User: An exposed phenylalanine sits on a strand of my target, diphosphoinositol-polyphosphate diphosphatase. How does my minibinder meet it?

Target: MENLEQDDQEQLFIPPLNFAMVAPGVYRSGYPNKKNFPFLKKMGLKSILYLCPEAYPDENLEFLEKYGIKLLHFGINGNKEPFVEIPPHVIRNALVDLLDVRNHPVMIHCNKGKHRTGCLVGCLRKSQQWSLAYIFDEYRRFAGSKVRILDQQFIELFNLDIPYEPKYKPSWL

Starting binder: VVFFVQLDDGAVFQLERVDDDDDDDGDGDDQYQLVFSPRDASDFEEYLERFSEVFQAFLAGDDVFVIFQ

The two are predicted to dock like this:
Amino acid sequence: MENLEQDDQEQLFIPPLNFAMVAPGVYRSGYPNKKNFPFLKKMGLKSILYLCPEAYPDENLEFLEKYGIKLLHFGINGNKEPFVEIPPHVIRNALVDLLDVRNHPVMIHCNKGKHRTGCLVGCLRKSQQWSLAYIFDEYRRFAGSKVRILDQQFIELFNLDIPYEPKYKPSWL
Amino acid sequence: VVFFVQLDDGAVFQLERVDDDDDDDGDGDDQYQLVFSPRDASDFEEYLERFSEVFQAFLAGDDVFVIFQ
């Protein structure tokens, strides 16, 4: 008998913290770790859209390489301090990749899946022509008690000139 | 703490409250871990969509039913 395959009987799938579906083929979460890898494999991800500025950990990179998952790295700092702002061009470039079905299924994540992820998702919803009230409802739902006015301002002021490839845009856009 | 939430078609999934850490993104806020067992589902994406809808209703404070402990 070859090496025993993983015993998947009765296996629990554990999503990363704050996991949710954004749209068909698009997901969001907090930072995945080793206990989440069976779940990520089951999802059949083609890519992870990673928003933290730090290098992705070696353990996570090994997992991605093993299963052919592409890392789309758009490192940004959050809107925490008066002089630390999310660069709109980074979000715009991330949206180009996010709005390309060749990268789907894709999972967006930052540290907790709230603020930087919430900014990106909020800008996505603007591209879908959602009202700001509906967009901010979704942002606040995930941010909970940690809503940041600067994140909502970023979403409100974001320019929708996103040069995605129309041929590969999602059907739900 | 563990919450069991039942969908109107009888499907059940489990939420577990997880201790928060003190980092710049989360700053002492609660985090929630979804935990579910595999089922004979023909469409894993469909299960994820249904569970995501219930999770977001829970986050919004809408009526979700805690059916089991």

Model: That is the target's F13, which pairs backbones with F36 on the binder's third strand. The binder's helix covers a hydrophobic patch including target F19, M21, F39 and M43, while an acidic loop approaches target K112, K114 and K146. Every structure and binding effect here is a computational prediction, not a measurement.

User: Before I order the binder mutation P38→I, does it hurt binding?

Model: No, it is predicted to help greatly. Proline, on the third strand, rests against target Q11 and F13 but has no amide hydrogen to donate. Isoleucine forms a backbone hydrogen bond with Q11, probably extending the strand pairing. Binder F44 also gains contact with F13. This variant becomes the best design so far.

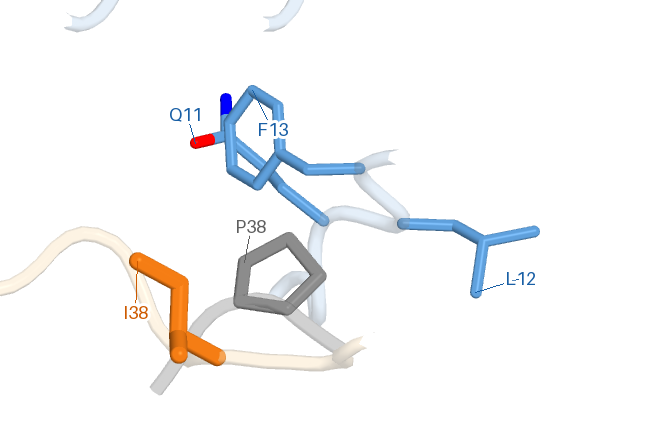
P38→I beside target Q11, L12 and F13, with the old side chain gray, the new one orange and target residues blue. Here and below, any dashes link polar atoms that lie close in one sampled model; the description keeps to bonds found in a majority of the models.

User: Does Q6→L + D21→E hold the target more firmly than that?

Model: No, far less firmly in the prediction. Neither position, on the first strand and in a loop respectively, touches the target steadily before or after. Binder Y32 loses its backbone hydrogen bonds to target N18, so the harm seems indirect. Both mutations are dropped.

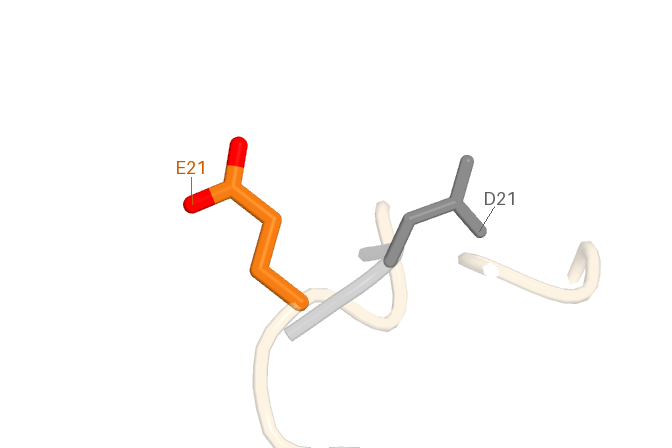
D21→E, with the old binder laid onto the new pose and no target residue close enough to draw.

User: Does R39→K weaken or strengthen binding?

Model: It weakens predicted binding sharply, so arginine stays. This loop residue lies against target E10, whereas lysine finds no steady contact. Hydrogen bonds to target P15, N18 and K114 also disappear farther along, which so mild a swap does not readily explain.

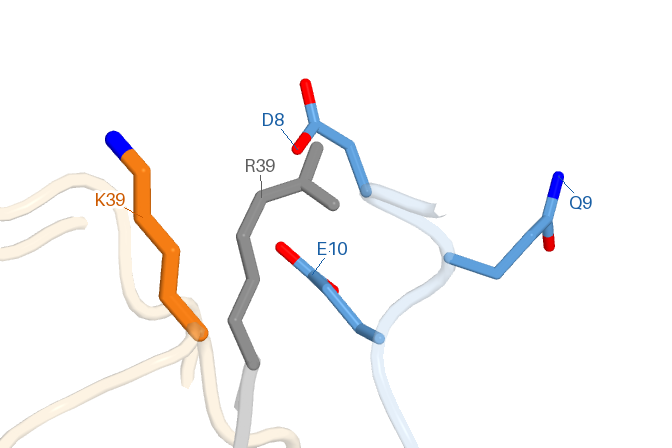
R39→K near target D8, Q9 and E10.

User: Would L34→K + I38→L make a weaker binder?

Model: Yes, much weaker by prediction, with no reliable bound arrangement. Both positions are on the third strand, where L34 contacts target P15 and I38 pairs with Q11. A charge may suit the proline's nonpolar ring poorly, and leucine favors strands less than isoleucine does, but the effects cannot be separated. Neither is kept.

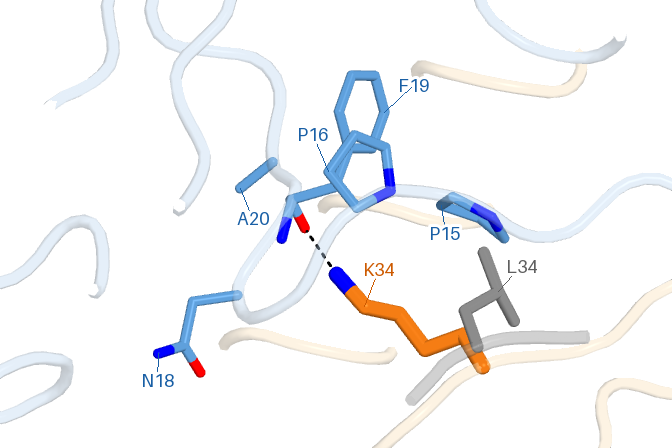
L34→K with target P15, P16, N18, F19 and A20.

User: Does Q56→E hurt binding?

Model: Yes, predicted binding suffers badly, and the binder no longer docks convincingly. From the helix, Q56 hydrogen-bonds to target R141 and the backbone of M21, and touches F142. Glutamate might suit the arginine, but it cannot donate a hydrogen bond as the amide can, which is the likely problem. Glutamine stays.

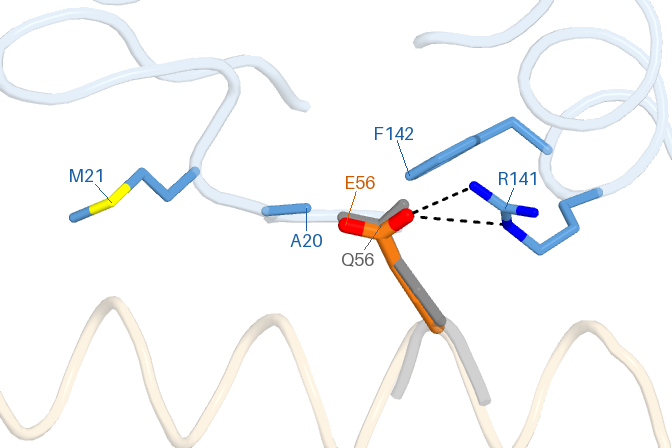
Q56→E among target A20, M21, R141 and F142.

User: Is the target held more firmly with Q31→N + L48→V?

Model: Yes, more firmly, the prediction says. On the third strand, the shorter asparagine keeps the hydrogen bond to target N18 and adds one to K114, giving up contact with L17 and K112. On the helix, valine still meets target F19, F39 and M43, but not Y27. Binder D29 loses its salt bridge to K114. Either mutation could supply the gain, and both carry forward.

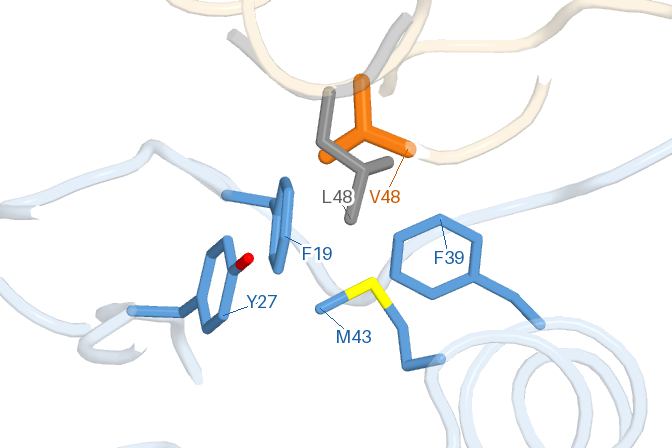
L48→V facing target F19, Y27, F39 and M43.

User: Which way does V18→P + F36→L move binding?

Model: Toward much weaker, as modelled, so the pair is dropped. Position 18, on the second strand, loses target L17. L36 keeps its pairing with F13 but loses P15 and F39. Backbone bonds from binder D30 to target K114 and from Y32 to N18 break too. Proline may distort the binder's sheet, though this variant cannot isolate that.

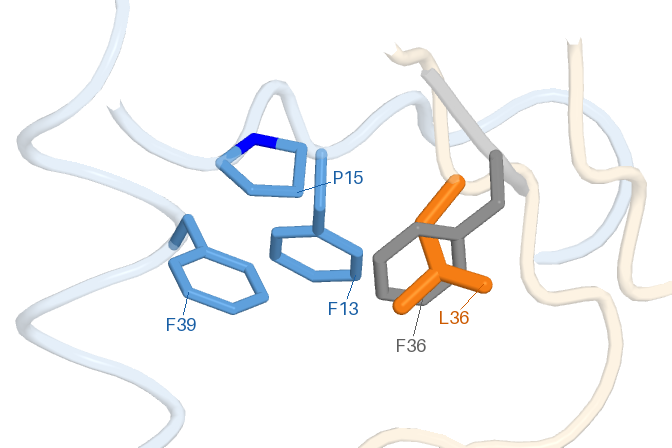
F36→L beside target F13, P15 and F39.

User: Might D21→T + Y32→D leave the binder weaker?

Model: Yes, far weaker in the model. Position 21 still has no steady contact. On the third strand, Y32 bonds to target N18 through its backbone, while aspartate hardly reaches it, and binder D30 loses its bond to K114. Aspartate is a poor strand former and may loosen this stretch. Neither mutation stays.

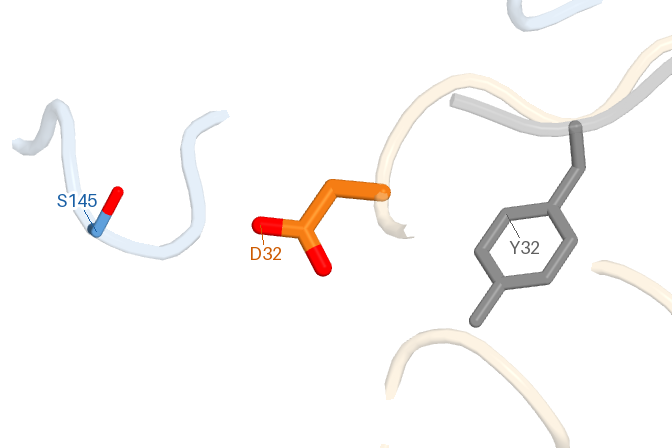
Y32→D near target S145, with the old binder laid onto the new pose.

User: Before ordering Q33→R + F44→L, should I expect it to hurt?

Model: No, it is predicted to be essentially neutral. On the third strand, arginine still lies against target I14 and L17 but loses the hydrogen bond to P15's backbone. On the helix, leucine keeps target F39, K42 and M43, while binder A41 takes over contact with F13. The hydrophobic cover seems sufficient, but the best design so far stands.

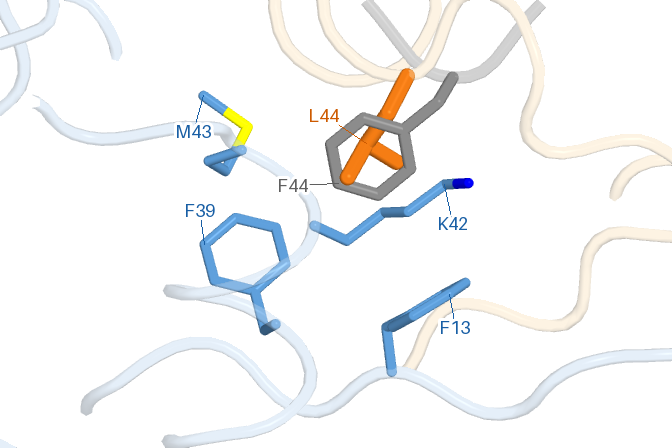
F44→L with target F13, F39, K42 and M43.

User: Does A41→L + L59→I give a firmer hold?

Model: No, a far looser predicted hold, without a dependable pose. A41, in a loop, only grazes target K42, while L59, on the helix, rests on R141 and F142. Extra bulk at 41 could crowd the interface, or isoleucine's branching could fit the helix poorly. Both are left behind.

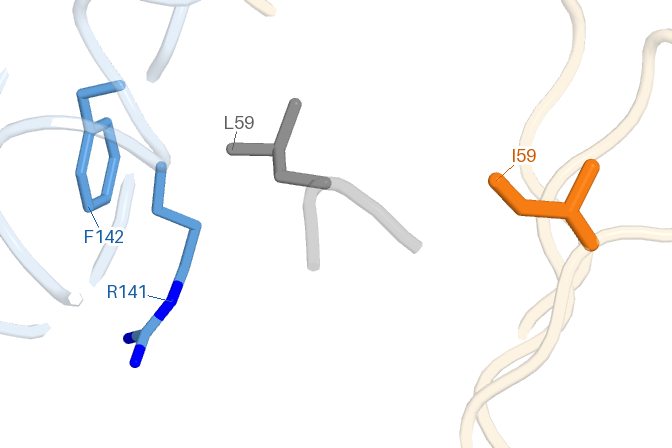
L59→I by target R141 and F142, with the variant laid onto the earlier design's pose.

User: Does D30→E + F44→K strengthen or weaken binding?

Model: It weakens computed binding, so neither is adopted. On the third strand, glutamate keeps the backbone bond to target K114 and adds a hydrogen bond to S145's backbone. Lysine bonds to K42's backbone but loses F13 and F39. Since leucine is tolerated at 44 in another pairing, I suspect the charge on this hydrophobic patch.

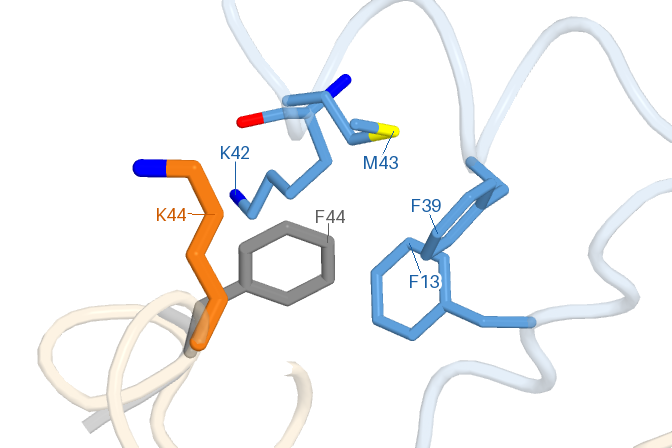
F44→K with target F13, F39, K42 and M43.

User: Is the binder weaker with D19→S + F36→L?

Model: Not weaker; stronger, in fact, by prediction. Position 19, on the second strand, has no steady contact either way. L36 keeps the F13 pairing and touches target F39 but not P15, while binder V48 regains Y27. These contacts do not clearly explain the gain, though they make V18→P the likelier cause of the earlier loss with F36→L. Both mutations join the best design so far.

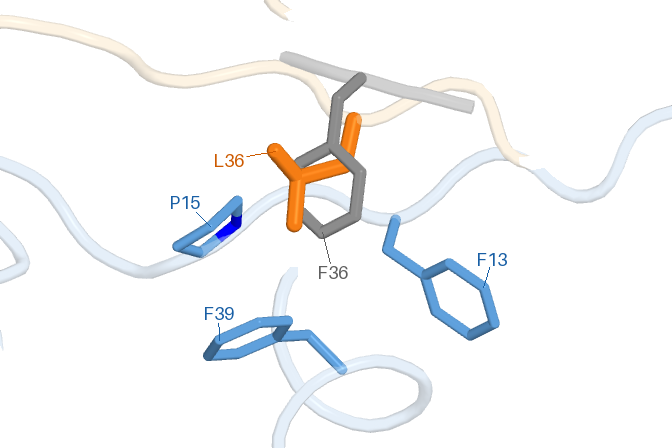
F36→L alongside target F13, P15 and F39.

User: Would D20→W + F55→L hurt binding?

Model: Yes, it is expected to suffer greatly. In the loop, D20 only brushes target K112, and tryptophan finds no steady partner. On the helix, F55 lies against target N18 and F19, which leucine scarcely reaches. Losing the ring's broad surface may matter, as may losing an acid near a lysine. The pair is dropped.

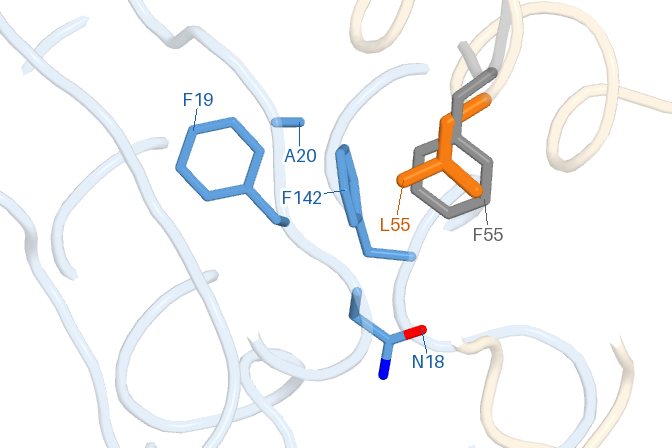
F55→L near target N18, F19, A20 and F142.

User: Does D21→E alone bind more firmly?

Model: No, about as firmly in the prediction, so it is not adopted. Neither acid touches the target steadily. That points to Q6→L in their earlier pairing, although the surrounding design now differs.

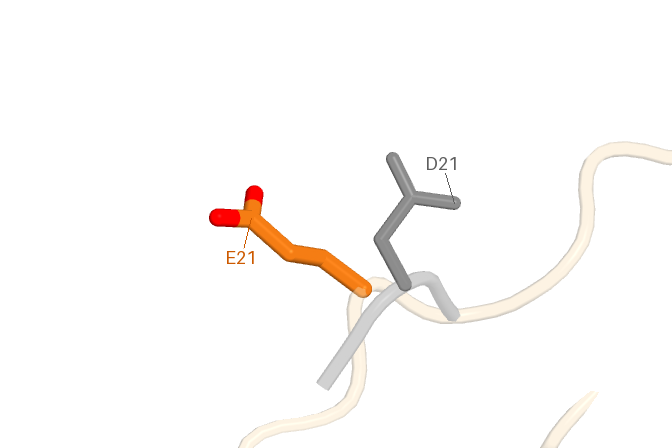
D21→E, with no target residue near enough to be shown.

User: Does R39→K + E45→M weaken or strengthen binding?

Model: Neither; predicted binding is steady, and the pair is not kept. Both arginine and lysine now only skim the target around E10. On the helix, methionine reaches target Y27 and M43, where glutamate makes no steady contact, but binder V48 loses those same partners. Methionine may offset a cost of lysine, or arginine may matter less in this design.

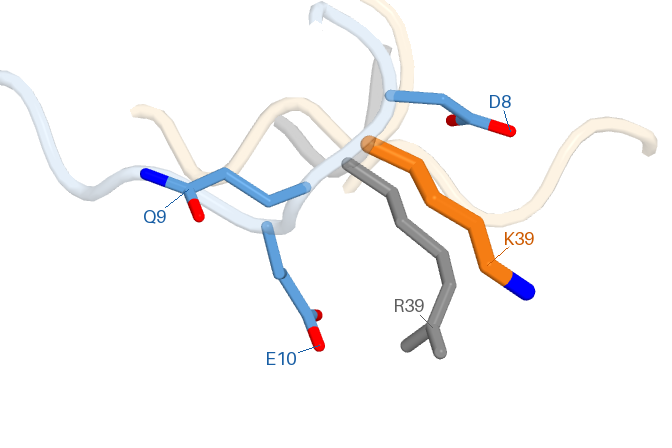
R39→K beside target D8, Q9 and E10.

User: Would A41→P + V64→P make it a weaker binder?

Model: Not weaker, just equivalent, as computed. Proline at 41 settles against target K42, which alanine only grazes, and position 64 has no steady contact either way. Both lie in loops, which probably accommodate proline more easily than a strand does. Nothing carries forward.

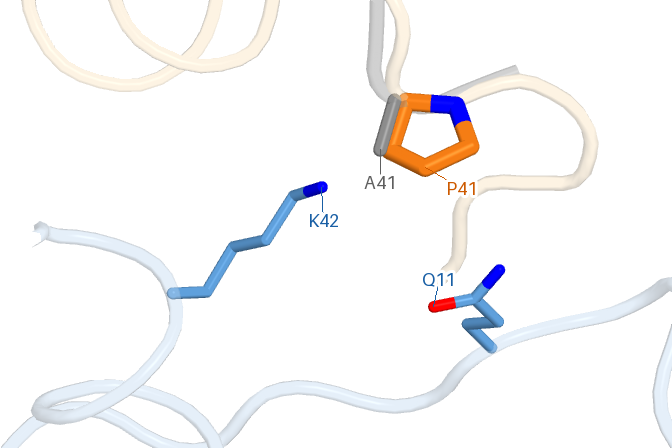
A41→P near target Q11 and K42.

User: Does L34→A + L59→F cost any binding?

Model: Yes, predicted binding suffers. Alanine still touches target P15 but offers less nonpolar surface. Phenylalanine keeps target F142 and loses R141, perhaps fitting that spot less well. Either could be responsible, and both leucines stay.

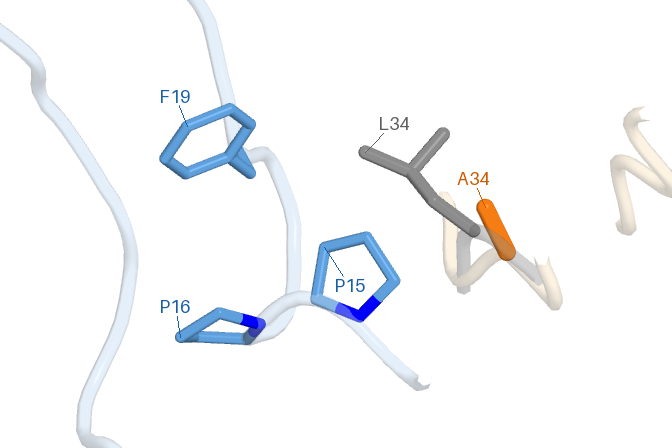
L34→A with target P15, P16 and F19.

User: Does D29→Y + Y32→K leave the target more firmly bound?

Model: No, far less firmly in the model. Loop position 29 moves from target K146 to L17. K32 loses the backbone bonds to N18, and the neighboring binder residues lose hydrogen bonds to K114 and P15. Both variants replacing Y32 undo its pairing, suggesting that tyrosine steadies the strand, though neither changes it alone. These mutations are dropped.

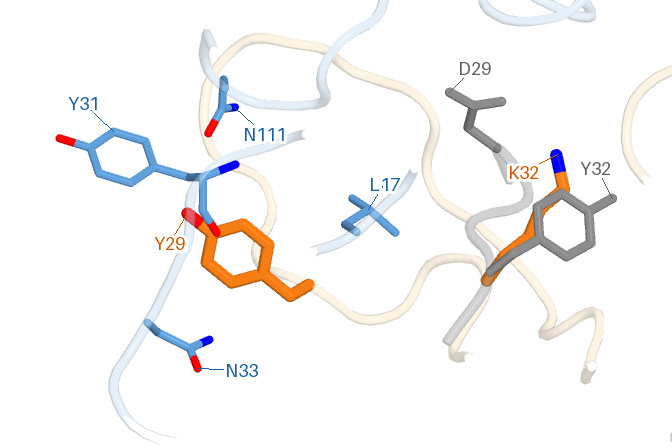
D29→Y + Y32→K near target L17, Y31, N33 and N111, with the old binder laid onto the new pose.

User: Which design comes out best overall?

Model: The one carrying D19→S + Q31→N + F36→L + P38→I + L48→V. It is predicted to bind far better than the start, with a confidently modelled interface.

Final binder: VVFFVQLDDGAVFQLERVSDDDDDDGDGDDNYQLVLSIRDASDFEEYVERFSEVFQAFLAGDDVFVIFQ

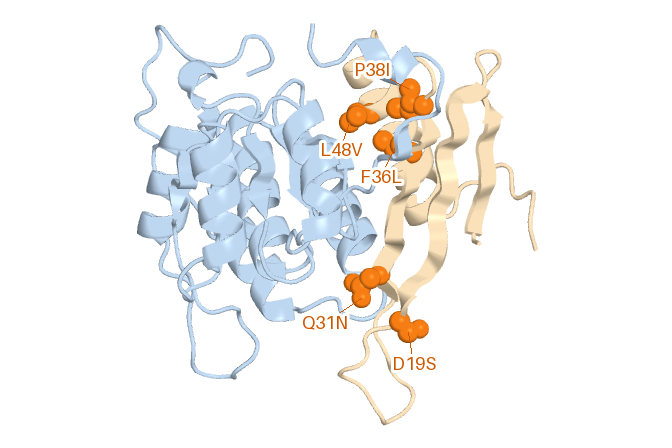
The whole final complex, with the target pale blue, the binder pale orange and side chains that differ from the start as orange spheres.

User: So what does this target want from a binder?

Model: The predictions favor a strand whose backbone pairs with target Q11, F13 and N18. That means a strand-forming residue such as isoleucine at binder 38, hydrophobic side chains at 34 and 36, and tyrosine at 32. Asparagine at 31 bridges target N18 and K114.

On the helix, they favor nonpolar residues at 44 and 48 over target F19, F39 and M43, phenylalanine at 55 against N18 and F19, and leucine at 59 against R141 and F142. Position 56 does best with a neutral amide that bonds to both M21's backbone and R141.

The clearest things to avoid are proline at 38 and glutamate at 56. On the less certain evidence of paired mutations, the predictions also disfavor proline at 18 and charged side chains at 32, 34 and 44.